# Editing a helical minibinder against a phage tail protein

The target was a phage tail protein from Gammaproteobacteria, possibly a single domain of it, and the starting design was a 93-residue minibinder.

Target sequence: MAETLPDVPMDREPQITPQASVDTVKFGDGYEQRRPSGINHIKDQASVSWSRLRRHEFDSLFPFLKNRLGVTPFLWTPPGGSAPRKWVCETLSHAQANAVLWRVSATFREVVA

Starting binder: NNEDEEEEVLEGASPSDRELLYFLPDLIDELKKNADGDKNILRAIKDLEKVYRIAKRSGKAREYADEFKKIFKKYLSPKIEPYFKAFKEELAR

The two are predicted to dock like this:
Amino acid sequence: MAETLPDVPMDREPQITPQASVDTVKFGDGYEQRRPSGINHIKDQASVSWSRLRRHEFDSLFPFLKNRLGVTPFLWTPPGGSAPRKWVCETLSHAQANAVLWRVSATFREVVA
Amino acid sequence: NNEDEEEEVLEGASPSDRELLYFLPDLIDELKKNADGDKNILRAIKDLEKVYRIAKRSGKAREYADEFKKIFKKYLSPKIEPYFKAFKEELAR
């Protein structure tokens, strides 16, 4: 079973963008046809950040995402959502915001299973 | 029952005072992590903890901003300067 994203203070208003996966087929007369690439071809991408993590929060969050990067789905309920959805972390970065606090940035892509 | 009084004070503190009261222990912990036995840093930590305890009991951490600044200035060094900068950034928020 997929584990849940650590509950540490995420910046408000993550940006969630639907993305369609579409195959394009060209015909000899110059016309094109577009088809879904598969079942559930529209999935969300989320751009998320944590700009003010304490050390122990960073130590919880960053290894969780890094160990799953690109491959292992996890559960997360975006703000305003009613139920957890499955996501894969596609990009991940971190920086020390100052001598005390840490910053993490990531993109998540929704997956079905 | 000091723990119950501290929780009540934190709940009654203004949002800006509460944020500073959460920030200061994290700053002090990072200083401890990087002290490496440096007696200047260890003395700064002791003074910061004294003022923090008073600020925490009162719930009015921003009223002690000048006391914290005096401590950072008293012990100022290349190792302490980034923490003084981080404190000033937090105070300005």

The binder approached with helices 2 and 5. On helix 2, Y22 and D26 lay against target R54, with D26 also forming a salt bridge to it. F23 covered target V100 and L101, and L27 touched V100. Farther along, E30 paired with target R55 and rested on W102, while K33 held its positive charge near R55. From helix 5, Y83 met target A99, A86 met N98, and E90 formed a salt bridge with R52. The binder's last residue, R93, leaned on that same arginine despite their like charges.

Each trial made one or more replacements in the best design so far, the incumbent, and was compared with it. All structures and changes in binding described here were computed, and none was measured.

## Trial 1: P25E

Replacing P25 with glutamate was predicted to be beneficial. The proline, in helix 2, had made no lasting contact with the target, whereas E25 formed a salt bridge with target R54. An arginine can engage several carboxylates, so the new partner beside D26 probably explains the gain, though removing a proline from a helix may also have helped. P25E was carried forward.

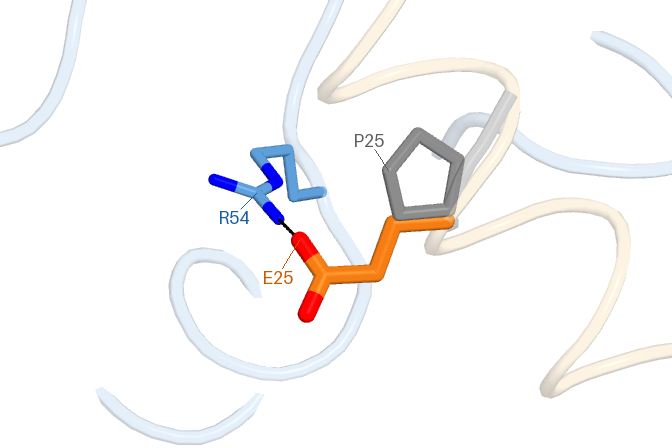
P25E beside target R54, with the old side chain in gray, the new one in orange and the target in blue. Each close-up shows one of several predicted models, with close polar atoms joined by dashes; a bond that most other predictions lack is treated as absent in the text.

## Trial 2: Y22E, L27W, Y83V

With Y22E, L27W and Y83V together, predicted affinity was far lower. Binder Y22, L27 and Y83 had rested on target R54, V100 and A99 respectively, and the variant could not be placed reliably on the target. Losing two aromatic rings while adding a bulky one elsewhere may have spoiled the fit, but no single replacement could be blamed.

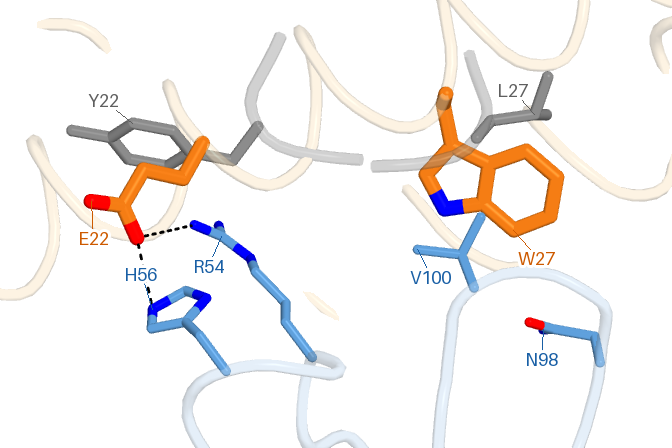
L27W and Y22E with target R54, H56, N98 and V100.

## Trial 3: D26E

D26E brought a plain predicted loss. The aspartate had both touched target R54 and formed a salt bridge with it. The longer glutamate still touched R54, reached V100 and hydrogen-bonded to the backbone of R55, but the salt bridge disappeared, as did the one from binder E25 to R54.

The charge was unchanged, so reach seems to have mattered: the shorter side chain apparently held its carboxylate where R54 could use it. D26 stayed.

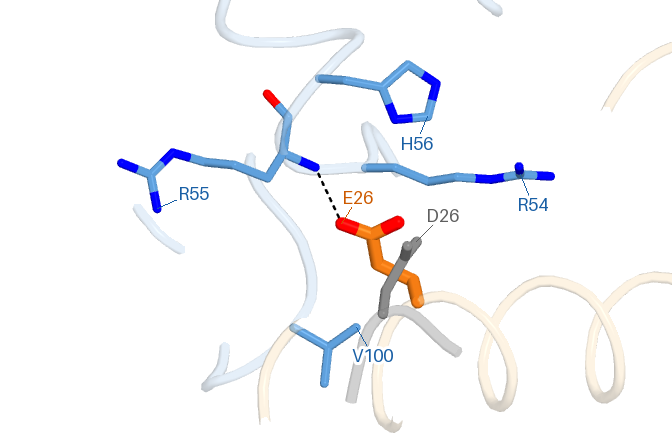
D26E among target R54, R55, H56 and V100.

## Trial 4: F23V, D29E, I80V

The combination of F23V, D29E and I80V was superior by the score. Binder F23 had spanned target V100 and L101, while the smaller valine touched only V100. Positions 29 and 80 had no persistent target contact before or after.

The surrounding contacts rearranged. Binder E19 gained a salt bridge with target R52, and D26 and Y83 settled against V100. L27 largely withdrew from V100, and D26 stopped packing against R54 but kept its salt bridge. A smaller residue at 23 may have let the helices seat differently, although its effect was not isolated. All three replacements entered the incumbent.

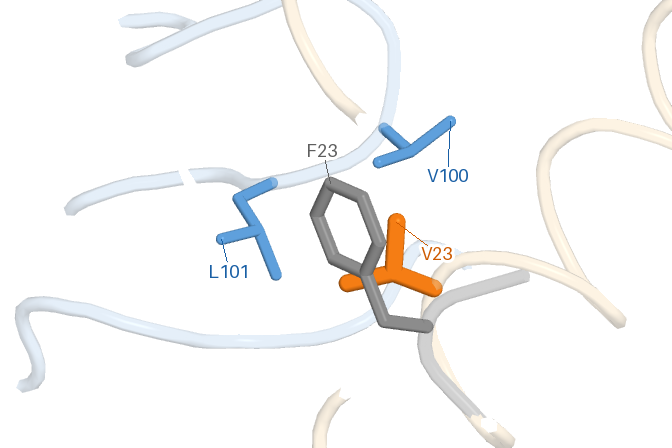
F23V next to target V100 and L101.

## Trial 5: E19Q, Y22D, E25Q

E19Q, Y22D and E25Q were predicted to be strongly deleterious as a set. On the binder, Q19 only grazed target R52, where the glutamate had formed a salt bridge, and Q25 offered R54 a hydrogen bond in place of an ion pair. D22 kept the tyrosine's contact with R54 and added a salt bridge.

That new pairing evidently did not make up for the other changes. Glutamine resembles glutamate in shape but lacks its charge, which suggests that charge mattered at 19 or 25, though losing the ring at 22 could also have contributed.

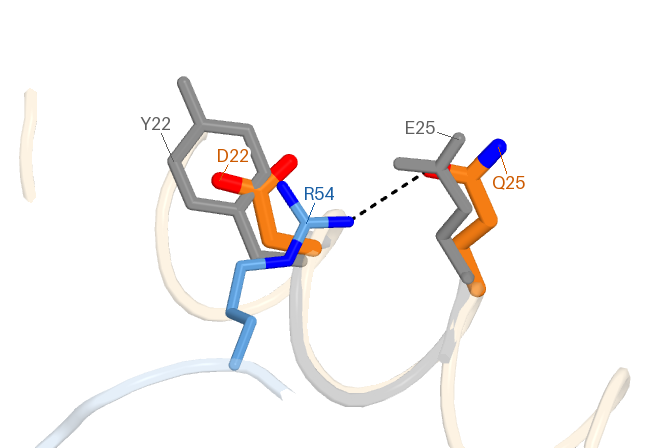
Y22D and E25Q around target R54.

## Trial 6: Y22K, D26Y, A86Y

A large predicted loss followed Y22K, D26Y and A86Y. Binder K22 scarcely reached target R54, on which the tyrosine had rested. Y26 gave up the aspartate's salt bridge, instead lying against R54 and V100 and hydrogen-bonding to the backbone of R55 and V100. Y86 left the alanine's partner, N98, for V100, L101 and a hydrogen bond to R54.

The binder shifted as a whole. Its E30 now leaned on target R55, and E89 traded a hydrogen bond to N98 for a salt bridge with R52, while the E19 and E25 salt bridges broke. The new contacts seem to have been a poor exchange for the established charge pairs.

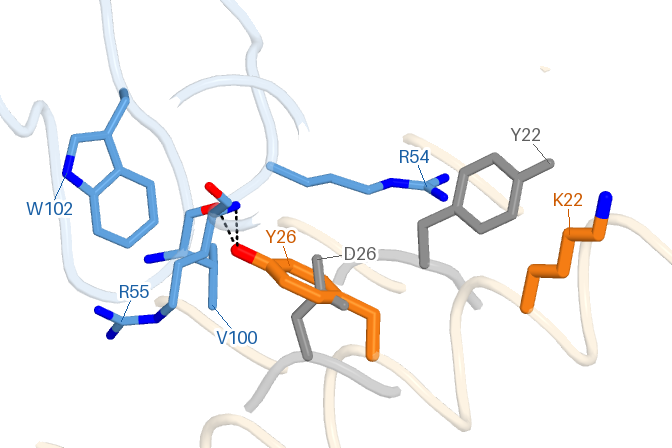
D26Y and Y22K with target R54, R55, V100 and W102.

## Trial 7: E25L, D26E, R93E

The variant carrying E25L, D26E and R93E was far inferior by the score, and no dependable pose emerged. Binder E25 and D26 had both paired with target R54. Leucine cannot do so, and D26E alone had already disrupted that arrangement. R93E removed a like charge near target R52, which looks helpful in principle, but any benefit was hidden in this company.

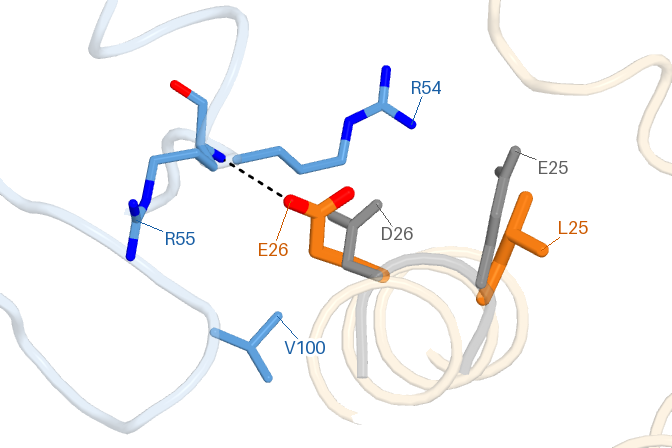
D26E and E25L near target R54, R55 and V100.

## Trial 8: E25N, E89I, R93S

Together, E25N, E89I and R93S were predicted to be severely damaging, and the binder's position became uncertain. Asparagine removed the charge that binder E25 had offered target R54. Isoleucine could not supply E89's side-chain hydrogen bond to N98, and serine was much shorter than the arginine that had lain against R52. Any of these changes could have contributed.

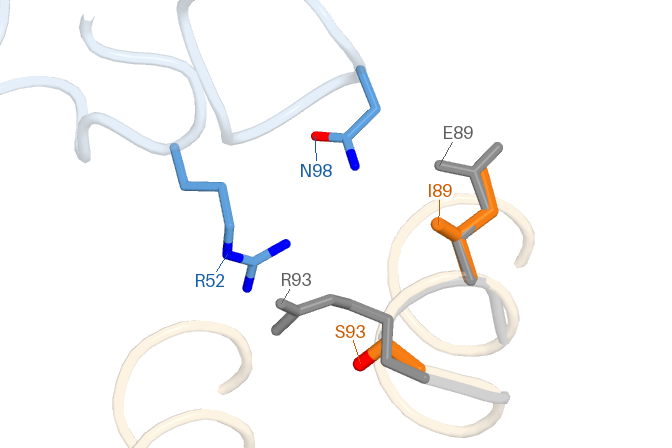
E89I and R93S with target R52 and N98, the variant laid onto the incumbent's pose.

## Trial 9: E19D, Y22E, A86H

Predicted affinity fell sharply with E19D, Y22E and A86H. There was no trustworthy complex to inspect, so only the old contacts offered clues. E19D shortened the binder's reach toward target R52, Y22E removed the ring lying on R54, and A86H put a ring where a methyl group had met N98. Extra negative charge facing an arginine was not enough to rescue the set.

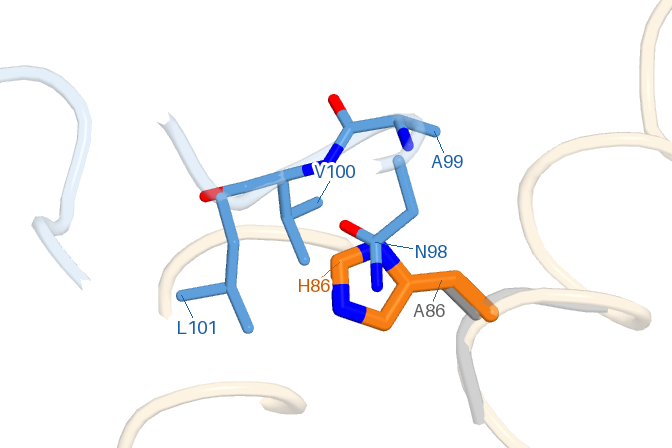
A86H near target N98, A99, V100 and L101, superimposed on the incumbent's pose.

## Trial 10: N1S

N1S was predicted to be neutral. Neither asparagine nor serine made a steady target contact from the binder's N-terminal loop, consistent with a small polar exchange away from the interface. The incumbent kept N1.

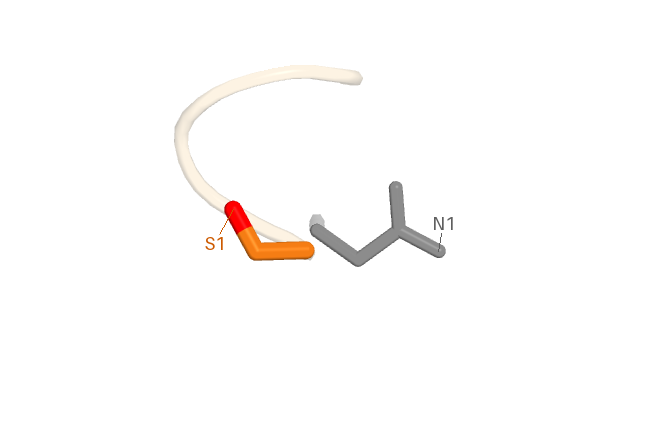
N1S, with no target residue close enough to be drawn.

## Trial 11: V23P, A86N, R93S

Combining V23P, A86N and R93S gave a steep predicted loss and left the binding mode unresolved. Binder V23 had touched target V100, A86 had touched N98, and R93 had touched R52. Proline lacks the backbone NH used in helical hydrogen bonding, so it may have distorted helix 2, but the other two replacements were equally untested alone.

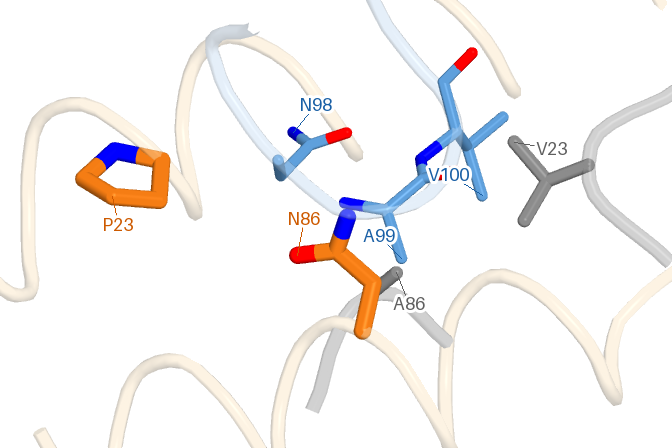
A86N and V23P with target N98, A99 and V100.

## Trial 12: Y22F, E25Q, A86P

Y22F, E25Q and A86P left predicted affinity much lower, without a credible docked arrangement. Y22F kept the ring that had rested on target R54 and dropped only its hydroxyl. E25Q removed a charge paired with the same arginine, and A86P put proline into helix 5 opposite target N98. The latter two look more disruptive chemically, so this result says little about the hydroxyl.

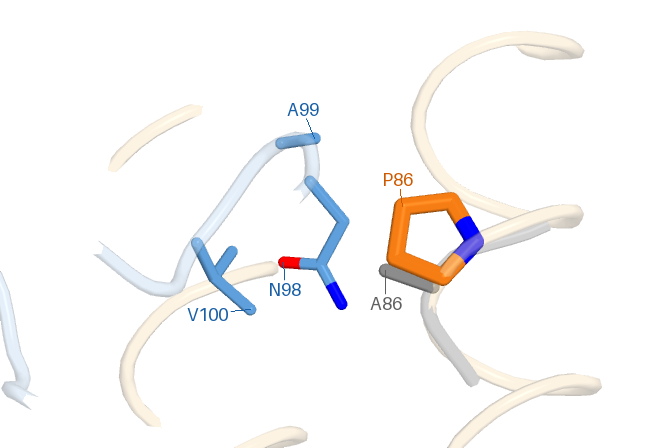
A86P beside target N98, A99 and V100, overlaid on the incumbent's pose.

## Trial 13: E19D, E25R, A86L

The set E19D, E25R and A86L was predicted to be highly deleterious, and its placement was unreliable. E25R turned the binder's attraction to target R54 into a likely repulsion, while E19D shortened a partner of R52. Leucine added bulk where A86 had met N98. Room there may be limited, although position 86 had changed only alongside other interface residues.

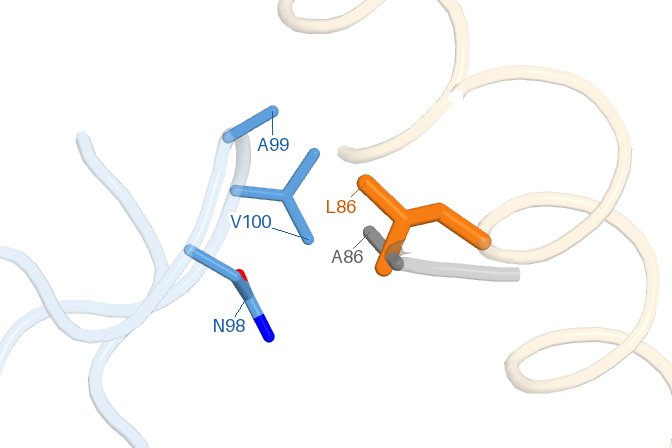
A86L with target N98, A99 and V100.

## Trial 14: L27F, Y83F, R93Y

L27F, Y83F and R93Y proved markedly inferior by the score. Binder F27 rested on target V100, which the leucine had only brushed. F83 kept the tyrosine's contacts with A99 and V100, and Y93 stayed against R52 without the like charge. Elsewhere, binder E89 lost its hydrogen bond to N98. These modest, partly favorable-looking changes did not explain so large a predicted loss.

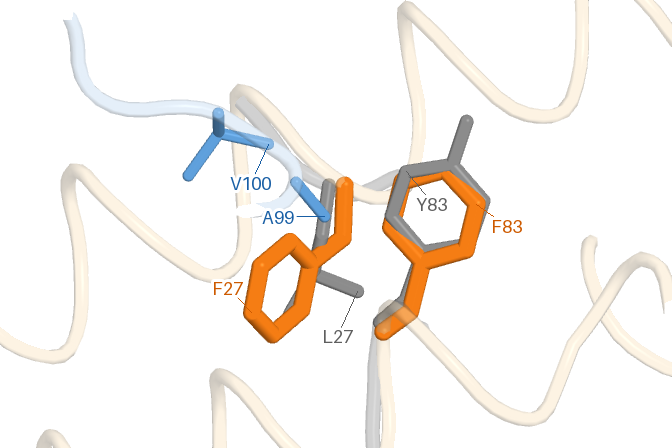
Y83F and L27F beside target A99 and V100.

## Trial 15: E30M, K33E, K85Q

E30M, K33E and K85Q were predicted to be advantageous together. In the incumbent, binder E30 only skimmed target R55 and K33 had no stable contact. M30 now nestled against R55, V100 and W102, while E33 formed a salt bridge with R55. E29, introduced in trial 4, paired with R55 too. Position 85 made no steady contact in either form.

The flexible, nonpolar methionine plausibly suited the surface formed by valine, tryptophan and the arginine's hydrocarbon stem, leaving the flanking glutamates to meet the charged tip. The credit belongs to the set, and all three replacements were kept.

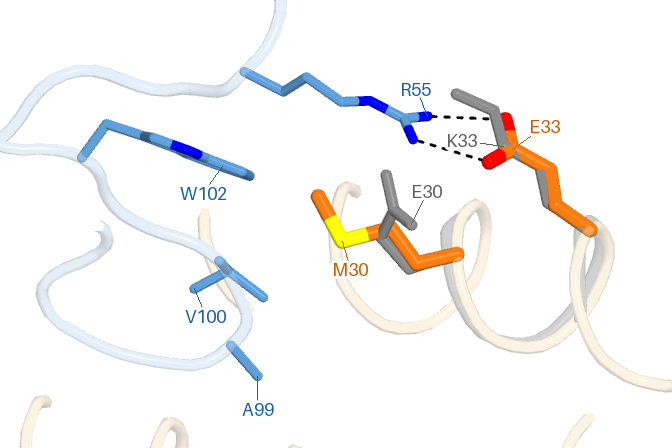
E30M and K33E with target R55, A99, V100 and W102.

## Trial 16: E25S, A86K, E89D

With E25S, A86K and E89D came a large predicted loss, and no pose could be assigned with confidence. Serine removed binder E25's charge beside target R54. Lysine brought a long, positive side chain to A86's place against N98, and aspartate shortened the side chain through which E89 had hydrogen-bonded to N98. Their separate effects remained unknown.

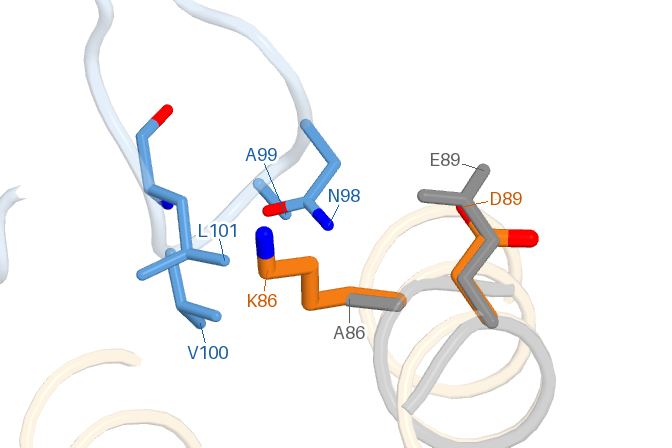
A86K and E89D with target N98, A99, V100 and L101, the variant placed in the incumbent's pose.

## What this target wants

The best design came from trial 15 and carried P25E, F23V, D29E, I80V, E30M, K33E and K85Q. It was far superior to the start by the score, and its interface was predicted with confidence.

Final binder: NNEDEEEEVLEGASPSDRELLYVLEDLIEMLKENADGDKNILRAIKDLEKVYRIAKRSGKAREYADEFKKIFKKYLSPKVEPYFQAFKEELAR

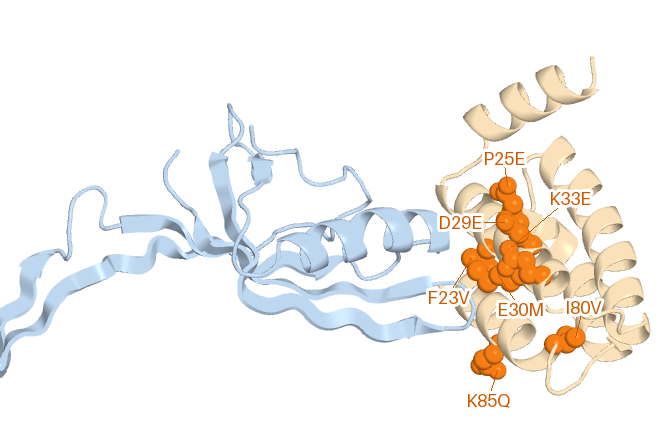
The final complex, with the target in pale blue, the binder in pale orange and side chains that differ from the start as orange spheres.

The predictions favor acidic side chains around the target's arginines: binder E19 and E90 for R52, E25 and D26 for R54, and E29 and E33 for R55. The clearest evidence concerns R54, where single replacements supported glutamate over proline at 25 and aspartate over glutamate at 26.

Alongside these charges, the favored design covered target V100 with a compact V23, reached V100 and W102 with a flexible M30, and laid Y22 on R54 and Y83 on A99 and V100. A small A86 and a hydrogen-bonding E89 faced target N98. These preferences are less certain, since they were tested only in combinations.

The predictions argue against lengthening D26 and, more tentatively, against removing the charge at 25, enlarging A86, or putting proline in the contacting helices. Every set that altered Y22 or R93 also fared much worse, even though R93 sat near a like charge. Additional contacts alone were a poor guide: the predicted gains came when new salt bridges formed and those to R54 survived.